The target is a type II toxin-antitoxin system RelE/ParE family toxin from Thalassospira.

Target sequence: MQPKQARRIRDVIKLIAENPARDDLDIKKMVNMDAYRVRVGQYRVIYSEDGHILDVIRVGVRGDVYKA

Starting antibody Fv, numbered sequentially along each chain: VH: EVQLVESGGNLVQPGGSLRLSCEVSGFTISDHPMSWVRQAPGQGLEWLSIISSSGNTKYAESVKDRFTISRPDSKNTLYLQMNSLRAEDTGTYFCARIDKFYPLAMDVWGQGTTVTVSS VL: DIQMTQSPSSLSASVGDRVTITCQASQDIRSFLNWYQQKPGKAPKLLIYGADLSATGVSSKFSGSGSGTHFTLTISSLQPEDIATYYCQQHYSILSSFGGGTKVEIK

This is the structural model for those sequences.
Amino acid sequence: MQPKQARRIRDVIKLIAENPARDDLDIKKMVNMDAYRVRVGQYRVIYSEDGHILDVIRVGVRGDVYKA
Amino acid sequence: EVQLVESGGNLVQPGGSLRLSCEVSGFTISDHPMSWVRQAPGQGLEWLSIISSSGNTKYAESVKDRFTISRPDSKNTLYLQMNSLRAEDTGTYFCARIDKFYPLAMDVWGQGTTVTVSS
Amino acid sequence: DIQMTQSPSSLSASVGDRVTITCQASQDIRSFLNWYQQKPGKAPKLLIYGADLSATGVSSKFSGSGSGTHFTLTISSLQPEDIATYYCQQHYSILSSFGGGTKVEIK
Repeated sequence: MQPKQARRIRDVIKLIAENPARDDLDIKKMVNMDAYRVRVGQYRVIYSEDGHILDVIRVGVRGDVYKA
Repeated sequence: EVQLVESGGNLVQPGGSLRLSCEVSGFTISDHPMSWVRQAPGQGLEWLSIISSSGNTKYAESVKDRFTISRPDSKNTLYLQMNSLRAEDTGTYFCARIDKFYPLAMDVWGQGTTVTVSS
Repeated sequence: DIQMTQSPSSLSASVGDRVTITCQASQDIRSFLNWYQQKPGKAPKLLIYGADLSATGVSSKFSGSGSGTHFTLTISSLQPEDIATYYCQQHYSILSSFGGGTKVEIK
């Protein structure tokens, strides 16, 4: 994963931790884990309630910013 | 193809009201946060309001309690109800779609509709 | 309220020049800074998001850098089609705000 993308992911997770009532991000609670997921560009990020990144999964580029 | 088309801009007197529309195509409007942004003649961009995918709204202090952003169910249209209009509300009004997959950028814009508030 | 201050307010440069525009935030906004280009009579267009990431279809001549409170947009080789006003925008707060803009012209 490129360094710029890694920084962006960390910043988003920190932003969510600083303002958990924020609803302008597509955050989902994981069904079978004590964790959350959010999409950051072409990545799905799985993180714990205390803000630790558990997994980063690259998904297809279909975000509106990433129009093919 | 994703498009946003604003309409409803007009000449109004101070204290008057106006409702702007933004028709969207190429996506479901409730899948994205949406914003209104205005630009006074010869001036910069001013953020006005956001409606989140869940329907929660926020406003710039300059328009709070006078403007209402809405997105009725069953329509693919964003609205801005503007009440108690003032001369400083004169400008071009853009609707913008916000990318929901961070970085929360305004990735699609309409071409704008012009509002003139003049006595 | 997060205030965004752009400088310069306008500039004039020659074709082929490297142009740098700055944006200063009144508080730490990490990397939650976007750049837009607005050509005369047109709607704004997204260029850079997350301080330094290029939007799809945007020329690599545009690059962003910075974090925290100080950010730059660089145009590596100015061309006539780059005549526009450039705006920064923070989205660290749900209450977003734009910088005052930088008008770029060719002399």

Nothing here has been measured: every structure and every effect on binding is a prediction.

The variant with heavy-chain Ala105Gly and light-chain Asp52Asn has lower predicted affinity than the starting design, which remains the baseline. Neutral Asn52 keeps a backbone hydrogen bond to target Lys4 but gives up the salt bridge to target Arg7, a plausible cost. Heavy-chain position 105 makes no steady contact either way, and light-chain His91 loses its hydrogen bond to target Asp24.

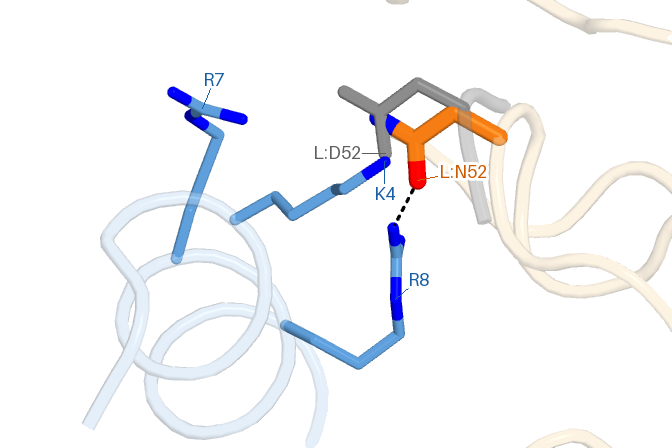
Light-chain Asp52Asn beside target Lys4, Arg7 and Arg8, with the old side chain in gray, the new one in orange and target residues in blue. Only one of the repeated predictions is pictured each time, with dashes for its possible hydrogen bonds; the description keeps to bonds found in a majority of the models.

With heavy-chain Tyr102Ile and light-chain Tyr92Trp in place, the binder is predicted to bind more loosely. In CDR-H3, Tyr102 lies against target Arg8, Val12 and Val40, whereas isoleucine only grazes Arg8 and Gly41. In CDR-L3, Trp92 still covers target Leu15 but lacks the tyrosine hydroxyl, and the hydrogen bond to target Glu18 disappears. Either loss could matter.

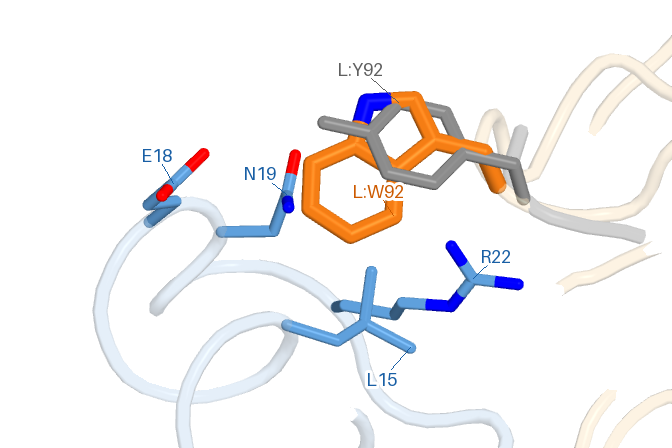
Light-chain Tyr92Trp with target Leu15, Glu18, Asn19 and Arg22.

Here's the takeaway for heavy-chain Asp99Asn with light-chain Ser31Ala: predicted binding deteriorates. Ser31, in CDR-L1, hydrogen-bonds to target Asp11, which alanine's methyl group cannot do. Heavy-chain position 99 has no lasting contact before or after, though the link from light-chain His91 to target Asp24 drops out again.

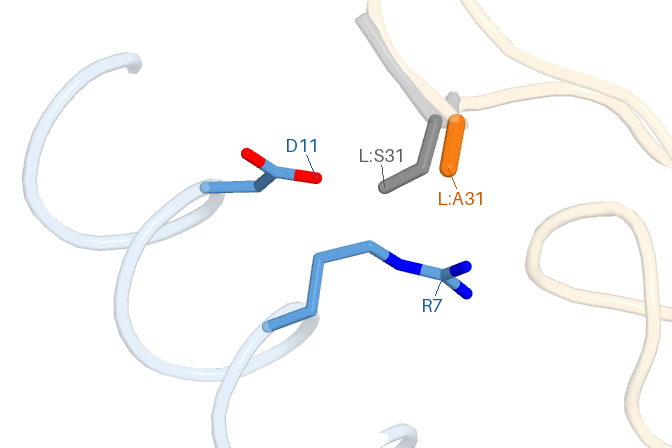
Light-chain Ser31Ala with target Arg7 and Asp11.

After light-chain Arg30Asp and Tyr92Glu, the binder is expected to hold on far more loosely than the baseline does. No reliable bound arrangement emerges, so the new contacts are unknown. Both original residues engage target Glu18, one through a salt bridge and one through a hydrogen bond, and two carboxylates in their place would probably repel it.

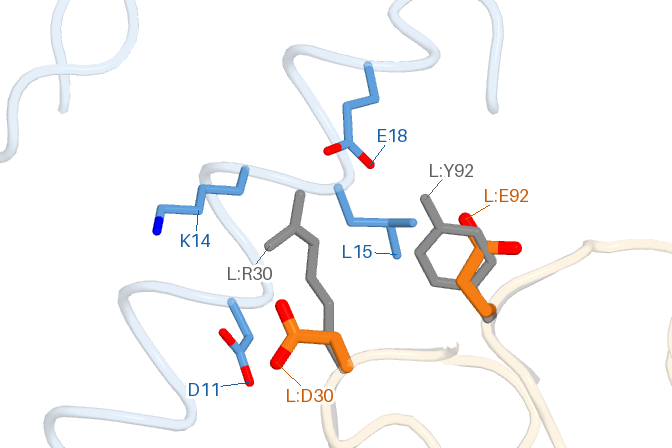
Light-chain Arg30Asp and Tyr92Glu laid onto the baseline's pose, near target Asp11, Lys14, Leu15 and Glu18.

The light-chain Phe32Tyr and Leu53Ile variant's predicted affinity falls sharply. Its placement on the target is uncertain too. In the baseline, Phe32 rests on target Asp11, Val12 and Leu15, while Leu53 meets target Lys4, Gln5 and Arg8. An added hydroxyl may suit the largely nonpolar first site poorly, or isoleucine's branching may disturb the second.

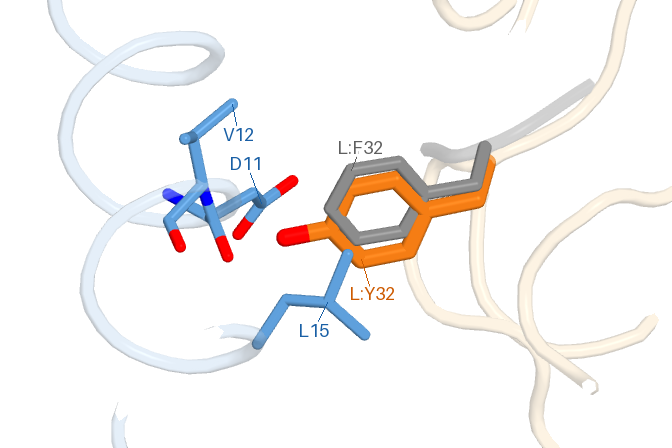
Light-chain Phe32Tyr laid onto the baseline's pose, near target Asp11, Val12 and Leu15.

Once heavy-chain Tyr102Asp and light-chain Ser31His are introduced, the modelled binder grips more tightly. Asp102 trades the ring's broad contact for a salt bridge to target Arg8, which suggests that a complementary charge can replace bulk here. His31 preserves the hydrogen bond to target Asp11 and also leans on target Arg7. Both substitutions carry forward as the new baseline.

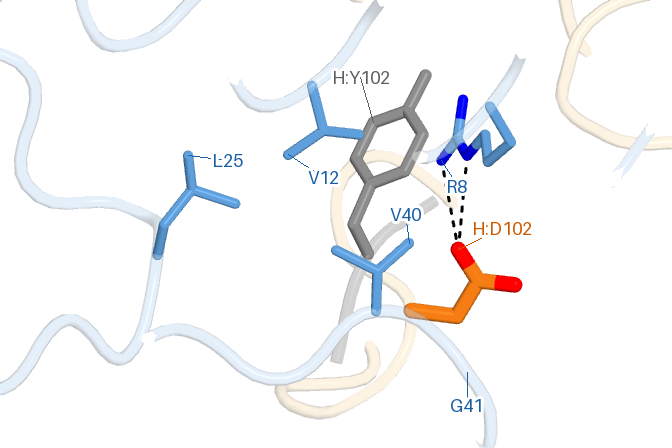
Heavy-chain Tyr102Asp with target Arg8, Val12, Leu25, Val40 and Gly41.

For heavy-chain Pro33Leu with Phe101Ile, the takeaway is weaker predicted binding. Leu33 touches target Asp24 as proline does. Ile101 keeps the contact with target Arg39 and the backbone hydrogen bond to target Gly41, but no longer reaches target Tyr66. Losing the aromatic surface may contribute, as may a lost backbone hydrogen bond from light-chain His91 to target Arg22.

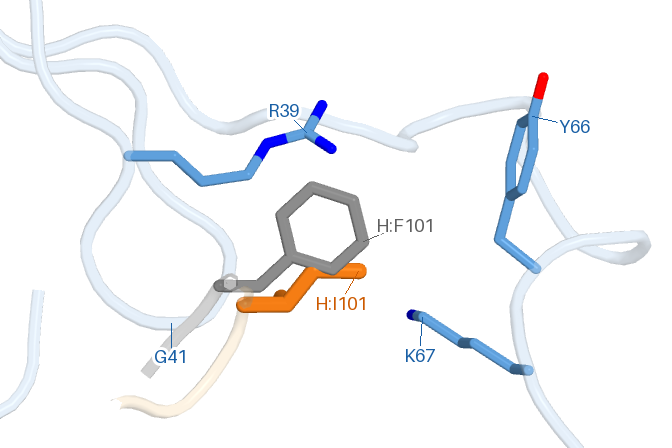
Heavy-chain Phe101Ile with target Arg39, Gly41, Tyr66 and Lys67.

After heavy-chain Phe27Trp and Ser52Tyr plus light-chain Arg30Asp, the predicted hold is looser than the baseline's. Tyr52 spreads over target Asp23 and Asp24 but forfeits serine's hydrogen bond to Asp23, while Trp27 makes no steady contact. Asp30 gains a salt bridge to target Lys14 but sits near the like charge of Glu18. Arginine has the opposite problem, so reversing the charge seems only to move the conflict.

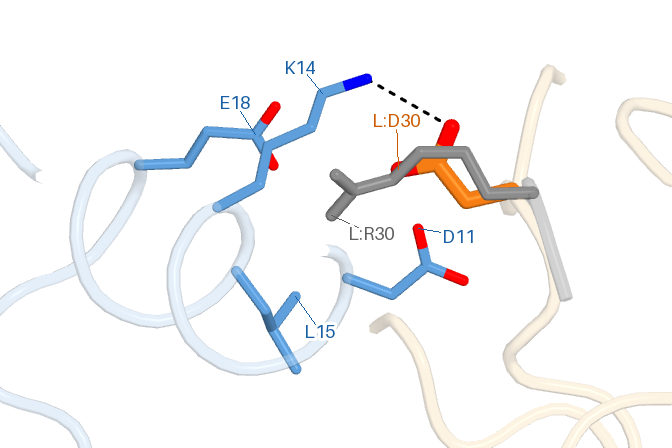
Light-chain Arg30Asp with target Asp11, Lys14, Leu15 and Glu18.

The variant pairing heavy-chain Ser54Thr with light-chain Leu53Ser shows a decrease in computed affinity. Thr54 retains a hydroxyl but loses the hydrogen bond to target Asp23. Little Ser53 only brushes target Arg8, where leucine lies against both Lys4 and Arg8. Those long target side chains offer nonpolar surface that serine is probably too short to cover.

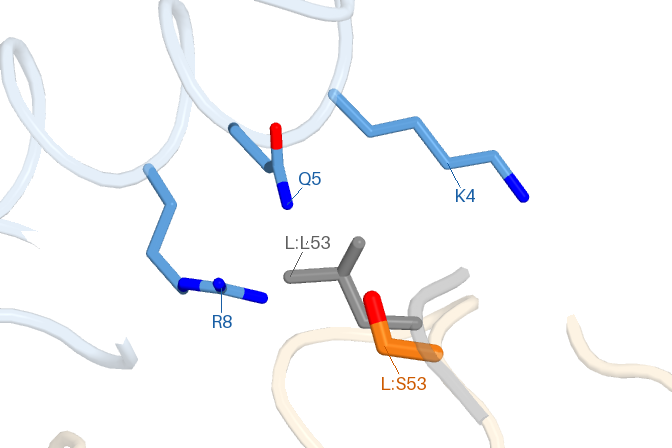
Light-chain Leu53Ser with target Lys4, Gln5 and Arg8.

With light-chain Arg30Ile and Leu53Trp, the binder is predicted to bind more tightly. Ile30 gives up the salt bridge to target Glu18, but removes the like-charge pairing with Lys14 and nestles against Asp11 and Lys14. Trp53's broad ring spans target Lys4, Gln5 and Arg8, and neighboring light-chain Asp52 gains a salt bridge to Lys4. Either substitution could drive the gain, and both join the baseline.

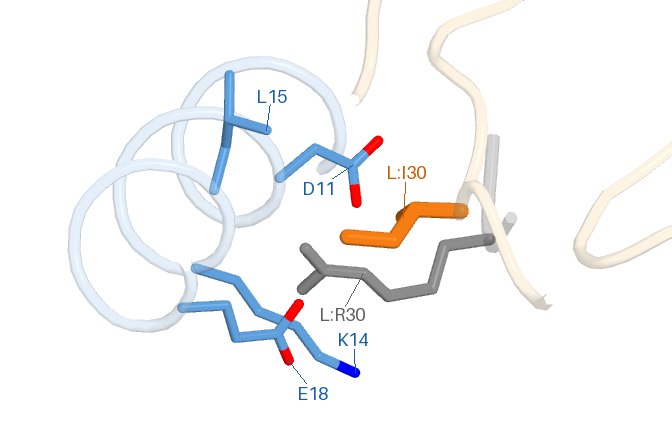
Light-chain Arg30Ile with target Asp11, Lys14, Leu15 and Glu18.

Here's the takeaway for heavy-chain Pro103Lys and Asp107Gly with light-chain His31Ser: predicted binding improves. The direct contacts do little to explain it. Lys103 only skims target Arg8, as proline does, position 107 has no steady contact, and the restored Ser31 keeps the hydrogen bond to target Asp11. New contacts from heavy-chain Leu104 to target Asp24 and light-chain Phe32 to target Arg8 hint that the loops settle differently. All three substitutions enter the baseline.

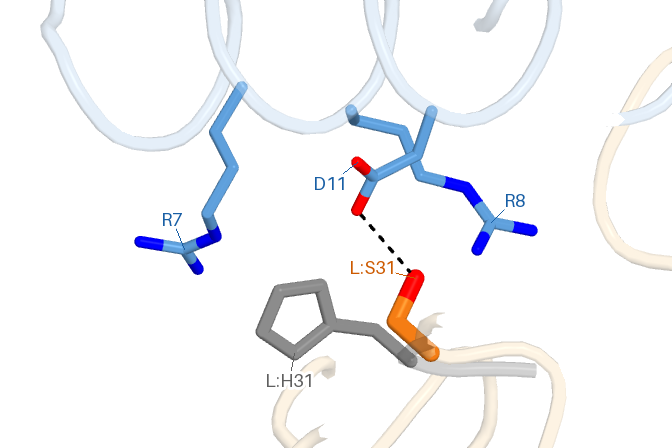
Light-chain His31Ser with target Arg7, Arg8 and Asp11.

After heavy-chain Pro33Lys and light-chain Phe32Met and Tyr49Asp, the expected grip is much looser than the baseline's. The complex cannot be modelled with confidence. Flexible methionine may be a poor stand-in for a flat ring that covers target Arg8, Asp11, Val12 and Leu15. The new charges could also be responsible, one replacing a proline beside target Asp24 and the other a framework tyrosine.

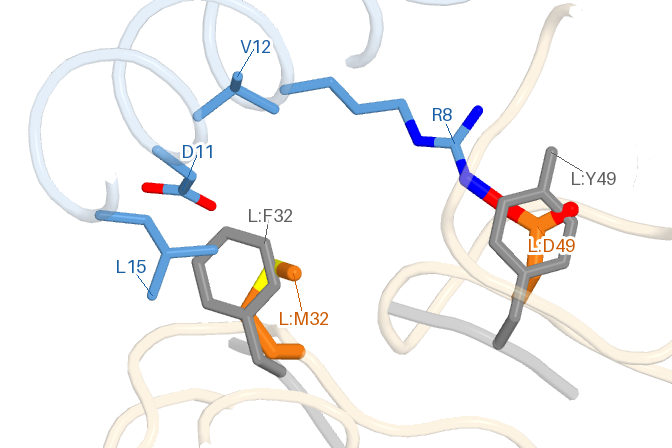
Light-chain Phe32Met and Tyr49Asp with target Arg8, Asp11, Val12 and Leu15.

The light-chain Phe32Tyr and Ser93Tyr variant's predicted affinity drops steeply. Tyr32 hydrogen-bonds to the backbone of target Asp11 and Val12 but loses close packing with Arg8 and Val12. Tyr93, like serine, hardly reaches target Arg22. Farther away, heavy-chain Ser52 and Ser54 both let go of target Asp23, suggesting that the binder shifts to accommodate the changes.

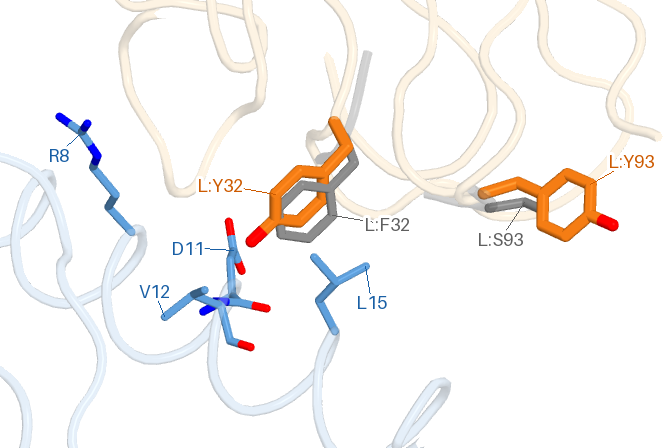
Light-chain Phe32Tyr and Ser93Tyr with target Arg8, Asp11, Val12 and Leu15.

Once heavy-chain Leu104Phe and light-chain Tyr92Arg are in place, the modelled binder binds far more loosely. Phe104 keeps target Leu25 but exchanges Asp24 for Val12. Arg92 forms a salt bridge with target Glu18 while abandoning Leu15. Heavy-chain Asp102 also loses its salt bridge to target Arg8, so the new charge pair apparently cannot make up for the disruption around it.

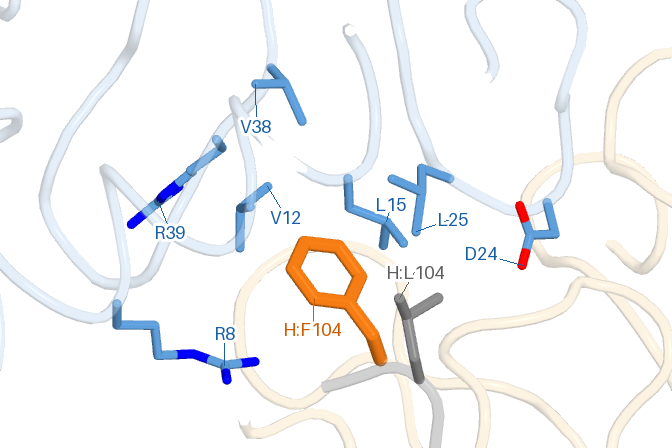
Heavy-chain Leu104Phe with target Arg8, Val12, Leu15, Asp24, Leu25, Val38 and Arg39.

For heavy-chain Lys103Arg with light-chain Ile30Leu and Phe32Tyr, the takeaway is a large loss of predicted binding. Arg103 brings its positive charge close to target Arg8, Leu30 loses touch with target Asp11, and Tyr32 again slips off target Arg8 and Val12. Every variant containing Tyr32 has fared much worse, which casts suspicion on the hydroxyl, although none tests it alone.

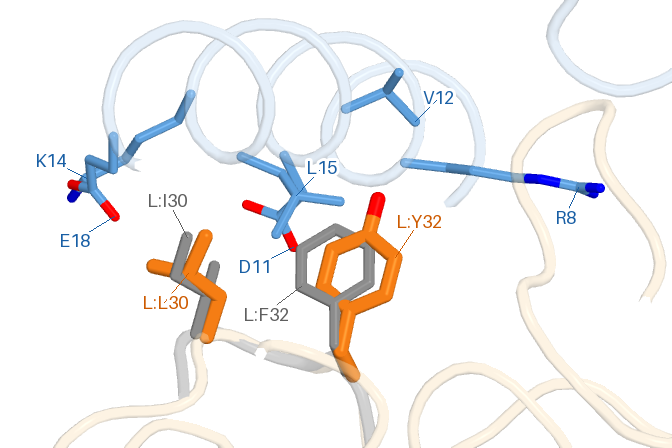
Light-chain Phe32Tyr and Ile30Leu with target Arg8, Asp11, Val12, Lys14, Leu15 and Glu18.

After heavy-chain Asp102Val and light-chain Tyr49Trp, the binder is predicted to hold on far more loosely than the baseline does. No dependable binding geometry is found. Valine can supply neither aspartate's salt bridge to target Arg8 nor its hydrogen bond to the backbone of target Gly41. Tyr49 has only glancing contact with the target, but a larger ring there might crowd nearby loops.

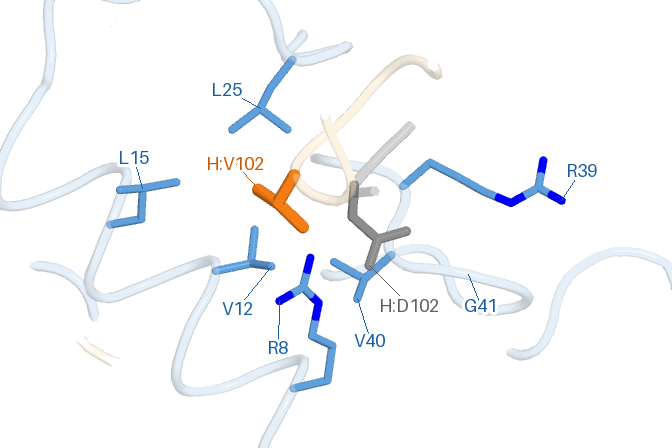
Heavy-chain Asp102Val laid onto the baseline's pose, near target Arg8, Val12, Leu15, Leu25, Arg39, Val40 and Gly41.

The variant with heavy-chain Leu104Val and light-chain Ser31Glu has far lower computed affinity. Shorter Val104 makes only faint contact with target Asp24 and Leu25, where leucine fits closely. Glu31 gains a salt bridge to target Arg7, but replaces the hydrogen bond to target Asp11 with a nearby like charge. Lost packing and repulsion probably both play a part.

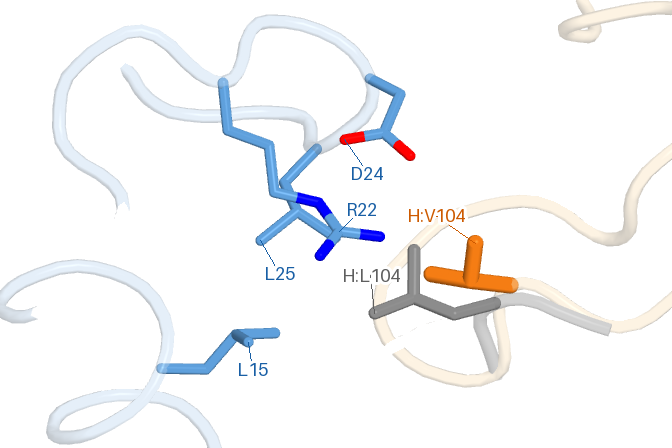
Heavy-chain Leu104Val with target Leu15, Arg22, Asp24 and Leu25.

The best design overall carries heavy-chain Tyr102Asp, Pro103Lys and Asp107Gly with light-chain Arg30Ile and Leu53Trp, and light-chain position 31 is back to serine. It is predicted to bind far better than the starting design, through a confidently modelled interface.

Final sequence: VH: EVQLVESGGNLVQPGGSLRLSCEVSGFTISDHPMSWVRQAPGQGLEWLSIISSSGNTKYAESVKDRFTISRPDSKNTLYLQMNSLRAEDTGTYFCARIDKFDKLAMGVWGQGTTVTVSS VL: DIQMTQSPSSLSASVGDRVTITCQASQDIISFLNWYQQKPGKAPKLLIYGADWSATGVSSKFSGSGSGTHFTLTISSLQPEDIATYYCQQHYSILSSFGGGTKVEIK

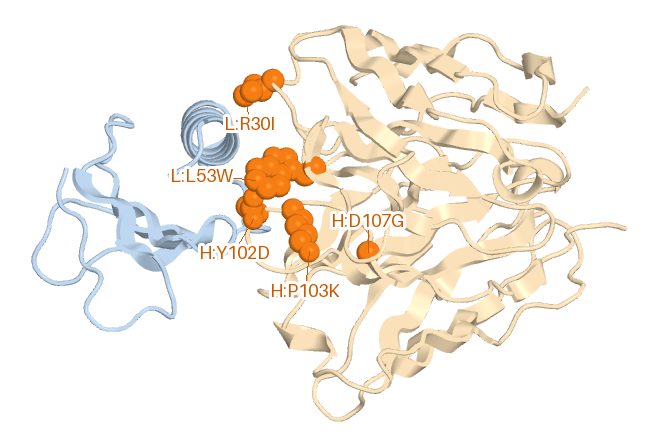
The final complex, with the target in pale blue, the binder in pale orange and side chains that differ from the start as orange spheres.

Because substitutions always came in groups, the preferences at individual positions are inferences. Along the target's helix from Lys4 to Glu18, the predictions favor shape-matched, mostly nonpolar light-chain side chains: tryptophan at 53 across Lys4, Gln5 and Arg8, phenylalanine at 32 over Val12 and Leu15, and isoleucine at 30, where either charge meets a like-charged neighbor. Light-chain Tyr92 offers both a ring for target Leu15 and a hydroxyl for Glu18.

The favored charges are aspartates facing target arginines, at heavy-chain 102 for Arg8 and light-chain 52 for Arg7. The target's acidic residues are best met by hydrogen-bond donors: light-chain Ser31 for Asp11, light-chain His91 for Asp24, and heavy-chain Ser52, Ser54 and Asn56 for Asp23. Heavy-chain Phe101 against target Arg39 and Leu104 against target Asp24 and Leu25 round out the interface.

The predictions argue against replacing light-chain Phe32, even with tyrosine, against resizing heavy-chain Leu104, and against branched nonpolar residues at heavy-chain 102. They also disfavor carboxylates beside target Asp11 or Glu18, and salt bridges gained at the cost of existing packing or a new repulsion.